# Designing a minibinder for a Marinitoga DNA repair protein

The binder covers two neighbouring stretches of helix and loop on the methylated-DNA--protein-cysteine methyltransferase of Marinitoga. This surface mixes aromatic and small side chains with several positive charges.

Target sequence: MEIFVITTEAGSIKGFVKNNKIIEIKFYNDYLEEYYDNHTALFYKTIKKYFKGYDVLDELPYEKYFKTVFEERVMKTLKNKVLFGHVVSYGELAVMAGYPRAARAVGTVMAHNNLPLIFPCHRVIKSDGRIGNFGPGQHWKEFLLKIEKYIV

Starting binder, 89 residues: PDEMIKEELDEIEEELEKIDPSSDEFPELIDRLVRPALFDAASGFVKNKELKERILEIGREVLKRWKEAGADEEDYEELKEEFEEAENA

The two are predicted to dock like this:
Amino acid sequence: MEIFVITTEAGSIKGFVKNNKIIEIKFYNDYLEEYYDNHTALFYKTIKKYFKGYDVLDELPYEKYFKTVFEERVMKTLKNKVLFGHVVSYGELAVMAGYPRAARAVGTVMAHNNLPLIFPCHRVIKSDGRIGNFGPGQHWKEFLLKIEKYIV
Amino acid sequence: PDEMIKEELDEIEEELEKIDPSSDEFPELIDRLVRPALFDAASGFVKNKELKERILEIGREVLKRWKEAGADEEDYEELKEEFEEAENA
């Protein structure tokens, strides 16, 4: 299993790659030393380009196993329908995925997402327009939405 | 899809055998596993009648045990409404 580390003004991310597919991303509030090797160079460079404001993350191969039909439908709807620079509420995502009463359960799926960025949970916000929580800290969610030009 | 649903329900039933309904873990089990199954049934994603009936039986058992364990009234009524949507779907 190979890794890469990217450091931004918001903190660092560590990506985990196996068999040429990203399998996990972790956010850190610390400013870690950047790192990549010949197995992770593509992932490192592509995600660096994303942090410069480019819509390029769909190019990355990933491997994700979904535990439930609900999780799979919600996550795939998020990835395929909530595009770079756009947001939805938890309730809107629930409706889009076919589960009109499931906003709270969608929030739970977002909280346990092990492939943030690839499955863009930062694009899911509260219905009143507040950004809401994000596991690594709300400043990360604000930063990602600024990268995508949803926030100035 | 029937096989994934079977595995989900097998897991729920196993967890329910082990869990104390008065523990903090019981609401977390409900949120993580039970509600998603009810939503699948309510939304018409469970075509197999036998699997839908298993979901409804799980829902009835969870509602009964949670009420007996002193569940918050508002939380209990929310789950009951979700169960009724699945039952009537």

All structures and binding effects here are computed, and however plausible, none is a measurement. Each mutant changes the binder and is compared with the parent sequence, the best design so far.

## The Tyr99 patch and its surroundings

What does Asp31Leu + Phe45Asp do?

Prediction: The mutant is predicted to bind more weakly, and no reliable pose emerges. Asp31 only grazes target Arg104, whereas Phe45, in a binder loop, rests against target Arg73, Gly98 and Tyr99. A small, charged aspartate probably cannot replace that ring, though either change could be responsible.

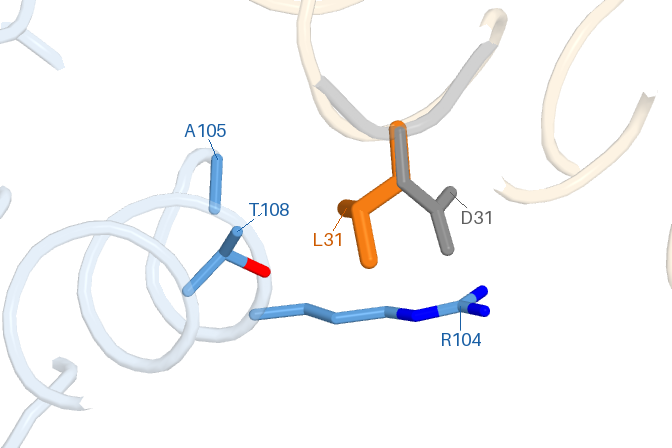
Asp31Leu overlaid on the parent pose near target Arg104, Ala105 and Thr108, with the old side chain gray, the new one orange and target residues blue. The close-ups each come from a single predicted structure, whose polar contacts are dashed; a bond that most other predictions lack is treated as absent in the text.

How does Met4Val + Glu85Gln fare?

Prediction: Predicted affinity falls, and the binder's placement becomes uncertain. In the parent, Met4 on helix 1 lies against target Thr68 and Val69, and Glu85 on helix 4 forms a salt bridge with target Arg101. Valine has less reach and glutamine has no charge, so both contacts may suffer.

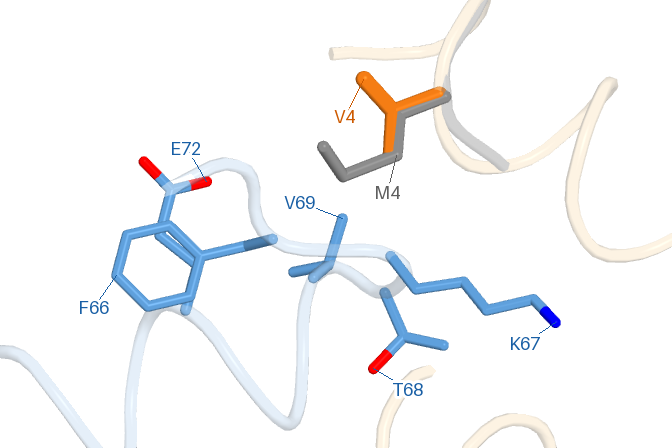
Met4Val overlaid on the parent pose near target Thr68 and Val69.

What follows from Phe39Lys + Glu78Arg?

Prediction: The pair is predicted to weaken binding, leaving no dependable pose. Phe39 on helix 2 nestles among target Phe70, Tyr99, Arg101, Ala102 and Ala105, while Glu78 pairs with target Arg104. Lysine would bring charge into a largely nonpolar patch, and arginine would probably turn attraction into repulsion.

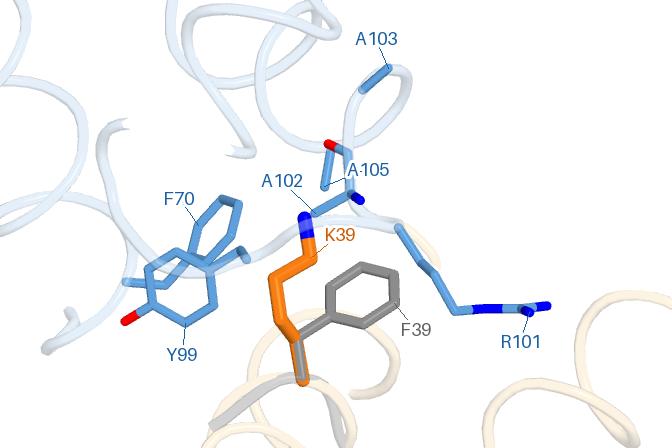
Phe39Lys overlaid on the parent pose among target Phe70, Tyr99, Arg101 and Ala102.

What is the effect of Glu8Pro + Ser43Leu?

Prediction: These changes are predicted to be tolerated, and the parent is kept. Pro8 touches target Lys67 and Thr68 but lacks Glu8's hydrogen bond to the target Val69 backbone. Leu43 stays against target Tyr99 but cannot make serine's bond to the Gly98 backbone. Contacts gained elsewhere, including one from Glu28 to target His112, may offset the losses.

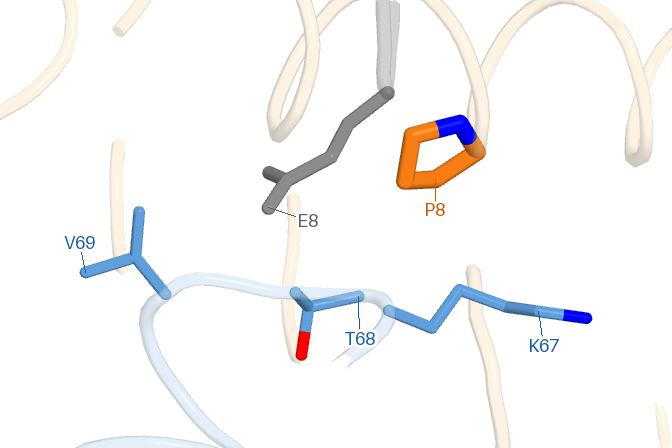
Glu8Pro beside target Lys67, Thr68 and Val69.

And Phe39Leu + Asp40Ser?

Prediction: This mutant is predicted to bind much more tightly and becomes the parent. Leu39 still meets target Phe70, Tyr99 and Ala102, but not Arg101 or Ala105. Ser40 keeps the hydrogen bond to target Tyr99 and gives up contact with Val69.

Elsewhere, binder Arg32 leaves the like charge of target Lys67 and settles against His112, which also hydrogen-bonds to binder Glu28. Pro36 gains target Thr68, while Ser43 loses its bond to target Gly98. The smaller side chains may let helix 2 seat better, but neither change can be credited alone.

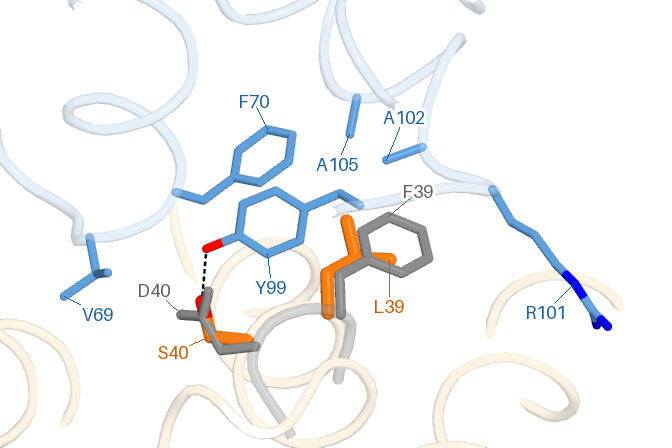
Phe39Leu + Asp40Ser with target Val69, Phe70, Tyr99 and Ala102.

## Helix 1 and the surface around target Thr68

What happens with Met4Glu + Pro36Gln?

Prediction: Predicted affinity falls sharply, and the complex has no trustworthy pose. Met4 covers target Thr68 and Val69, and Pro36 on helix 2 fits against target Thr68 and Phe70. Both replacements put polar groups where nonpolar packing seems to be needed.

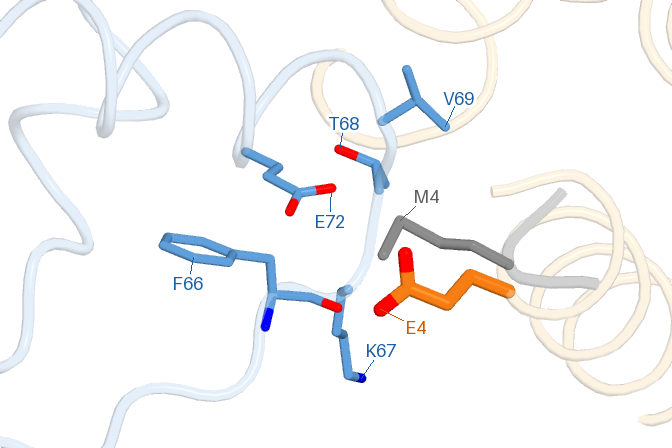
Met4Glu overlaid on the parent pose near target Thr68 and Val69.

Does Glu15Leu + Lys49Glu make a difference?

Prediction: The pair is predicted to strengthen binding and is carried forward. Neither position, on helices 1 and 3 respectively, makes lasting contact with the target before or after, so contacts do not explain the gain. An effect on the binder's own fold is possible.

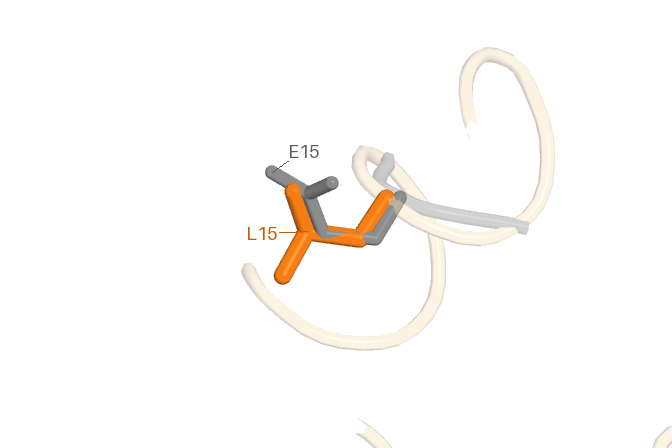
Glu15Leu, with no target residue near enough to be drawn.

How does Glu8Gln + Glu82Asn compare?

Prediction: It outperforms the parent in silico and replaces it. Gln8 lies against target Thr68 as glutamate did, and position 82 on helix 4 has no persistent target contact in either form. Met4 now also reaches target Lys67, and Ser43 regains its bond to the target Gly98 backbone. A small adjustment in seating may account for the gain.

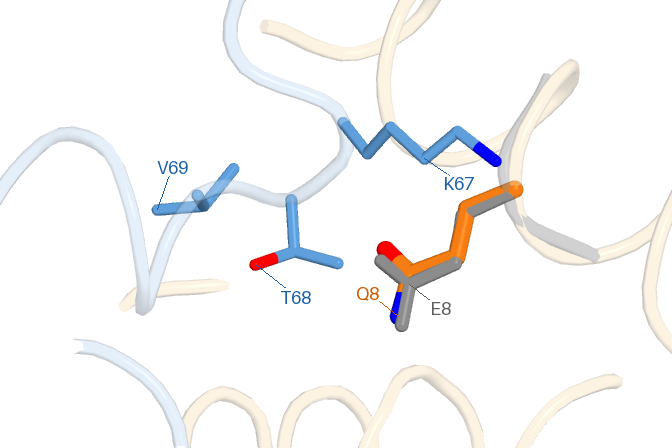
Glu8Gln beside target Lys67, Thr68 and Val69.

What about Gln8Tyr + Arg32Phe?

Prediction: The combination is predicted to be severely damaging, with no well-defined pose. Gln8 and Arg32 lay flexible side chains against target Thr68 and His112, respectively. Bulky, rigid rings may fit poorly at one or both sites.

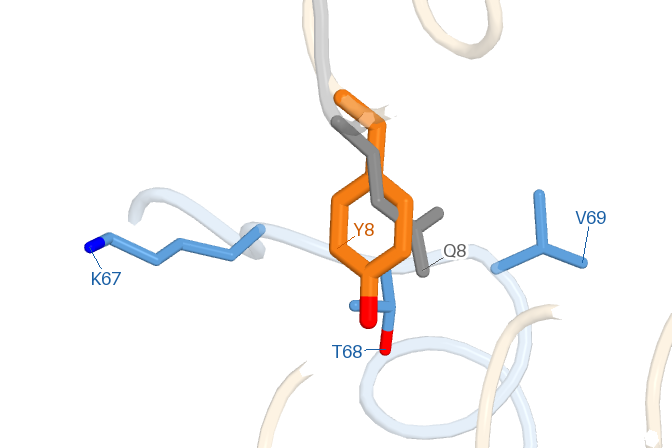
Gln8Tyr overlaid on the parent pose near target Lys67, Thr68 and Val69.

Where does Met4Arg + Glu7Arg lead?

Prediction: The mutant is predicted to bind more weakly. Arg4 keeps methionine's contacts with target Lys67, Thr68 and Val69 and adds a salt bridge to Glu72. Position 7 merely brushes target Tyr65 either way. The contacts do not explain the decline, although extra positive charge may be unwelcome on this arginine- and lysine-rich surface.

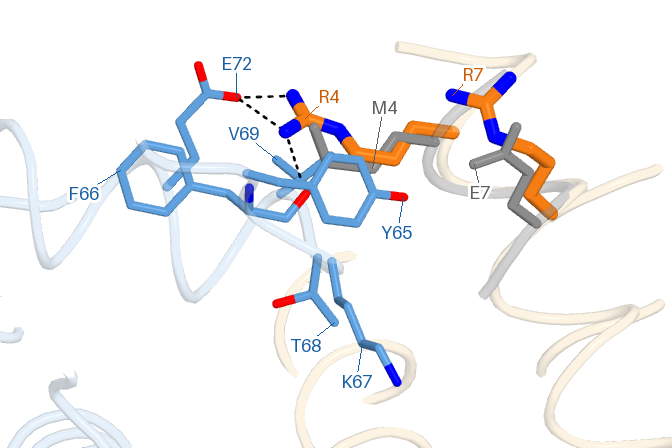
Met4Arg + Glu7Arg with target Tyr65, Lys67, Thr68, Val69 and Glu72.

## The target loop at Gly98

What results from Asp31Glu + Phe45Leu?

Prediction: Predicted affinity falls steeply. Glu31, like aspartate, only skims target Arg104 and Thr108. Leu45 retains target Arg73 and Tyr99 but loses Gly98. This points to position 45, where a flat ring may cover the exposed glycine backbone better than a branched side chain does.

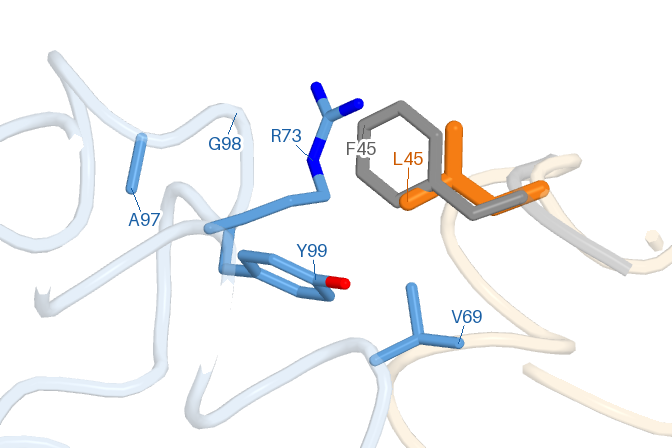
Phe45Leu with target Arg73, Gly98 and Tyr99.

How does Pro36Met + Phe45Lys perform?

Prediction: It underperforms badly in silico, and no convincing pose is found. Methionine is nonpolar but may be too long for proline's place against target Thr68 and Phe70. Lysine removes the ring from target Gly98 and Tyr99 and would put a positive charge beside Arg73.

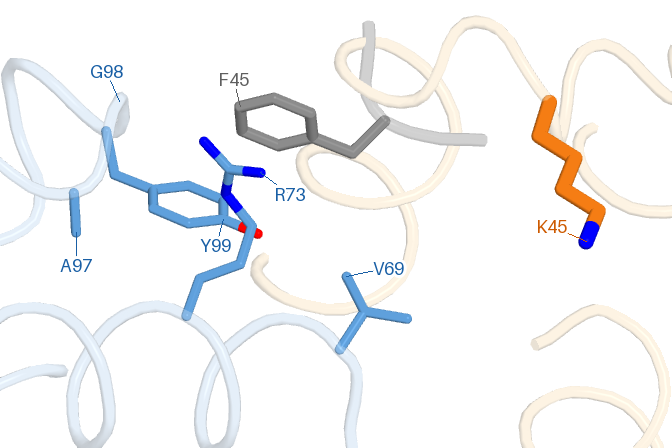
Phe45Lys overlaid on the parent pose near target Arg73, Gly98 and Tyr99.

What comes of Ala41Ser + Ser43Ile?

Prediction: These changes are predicted to weaken binding greatly, and the pose is unresolved. Ala41 has no regular target contact, while Ser43 touches target Tyr99 and bonds to the Gly98 backbone. Losing that bond is unlikely to be the whole explanation, since leucine was tolerated here in an earlier mutant. Isoleucine's branching near the backbone may crowd the site, or Ser41 may destabilize helix 2.

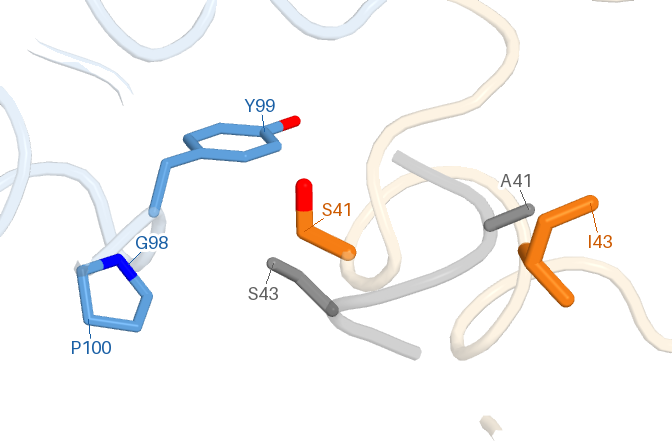
Ser43Ile + Ala41Ser overlaid on the parent pose near target Gly98, Tyr99 and Pro100.

What does Phe45His + Glu85Asp do?

Prediction: Predicted affinity is about unchanged, so the parent stays. His45 lies against target Arg73 and Tyr99 and hydrogen-bonds to the Gly98 backbone, while Ser43 loses its own bond there. Asp85 preserves the salt bridge to target Arg101, and binder Arg35 is no longer close to target Arg104. Keeping a flat ring and a negative charge seems to suffice.

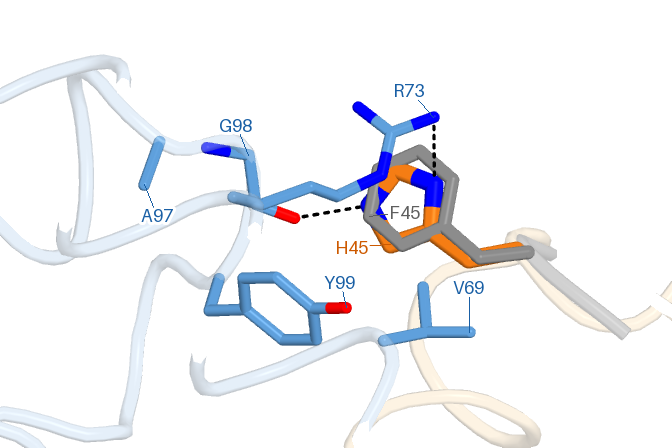
Phe45His with target Arg73, Gly98 and Tyr99.

## The surface around target Val69

What is the effect of Met4Gln + Ile5Leu?

Prediction: The mutant is predicted to bind far more weakly. Gln4 keeps target Thr68 and Val69 and adds a hydrogen bond to the Phe66 backbone, but loses Lys67. Ile5 touches target Val69, whereas Leu5 makes no lasting contact. The new bond probably cannot repay the poorer nonpolar cover.

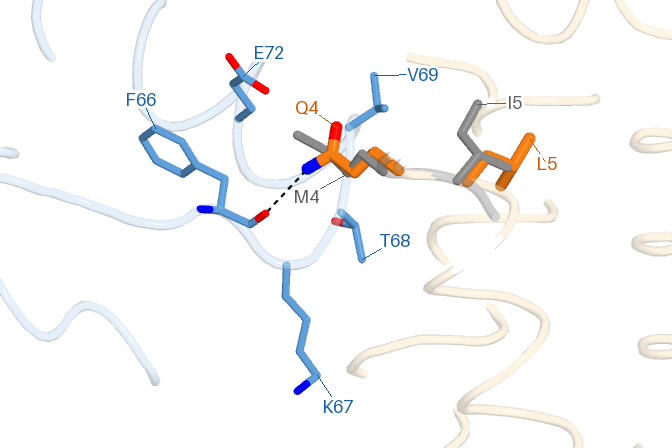
Met4Gln + Ile5Leu with target Phe66, Lys67, Thr68 and Val69.

And Met4Leu + Pro36Gln?

Prediction: Predicted affinity falls a long way, with no credible pose. Leucine is nonpolar but may not match methionine's reach across target Lys67, Thr68 and Val69. Both mutants containing Gln36 fare very poorly, which casts suspicion on the loss of proline against target Thr68 and Phe70, though both also alter Met4.

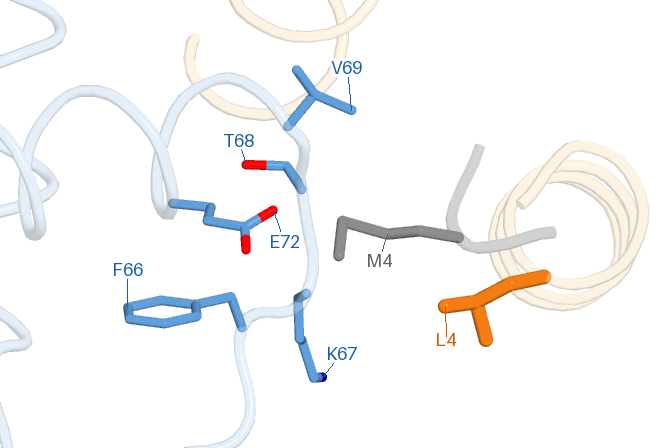
Met4Leu overlaid on the parent pose near target Lys67, Thr68 and Val69.

## What this target wants from a binder

The best design carries Glu8Gln + Glu15Leu + Phe39Leu + Asp40Ser + Lys49Glu + Glu82Asn. It is predicted to bind much more tightly than the starting binder, with a confidently modelled interface.

Final binder: PDEMIKEQLDEIEELLEKIDPSSDEFPELIDRLVRPALLSAASGFVKNEELKERILEIGREVLKRWKEAGADEEDYEELKENFEEAENA

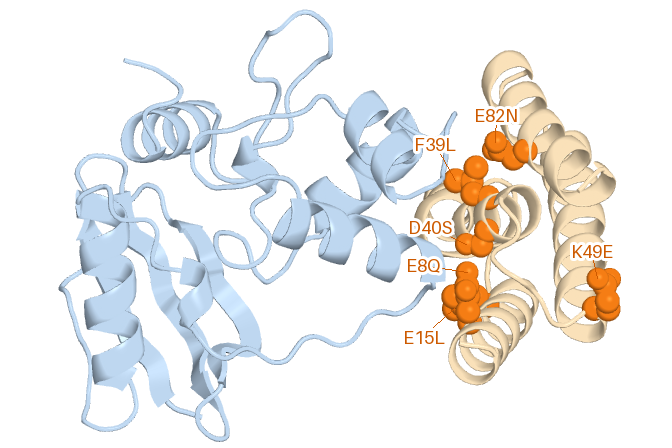
The final complex, with the target pale blue, the binder pale orange and side chains that differ from the start as orange spheres.

Because the changes come in pairs, preferences at single positions remain inferences. At the centre, the predictions favor compact side chains on helix 2: Pro36 against target Thr68 and Phe70, Leu39 against Phe70, Tyr99 and Ala102, and serines at 40 and 43 bonding to Tyr99 and the Gly98 backbone. Position 45 appears to need a flat ring, phenylalanine or histidine, over target Arg73, Gly98 and Tyr99.

On helix 1, the predictions favor nonpolar Met4 and Ile5 over target Val69, with Gln8 against Thr68. Around the rim, the best design uses acidic side chains: Glu11 for target Lys67, Asp75 and Glu78 for Arg104, and Glu85 for Arg101. Binder Glu28 and Arg32 meet target His112.

The predictions argue against new positive charges at the interface, longer side chains at 36, isoleucine at 43, losing the ring at 45, and trading nonpolar packing near target Val69 for an extra polar contact.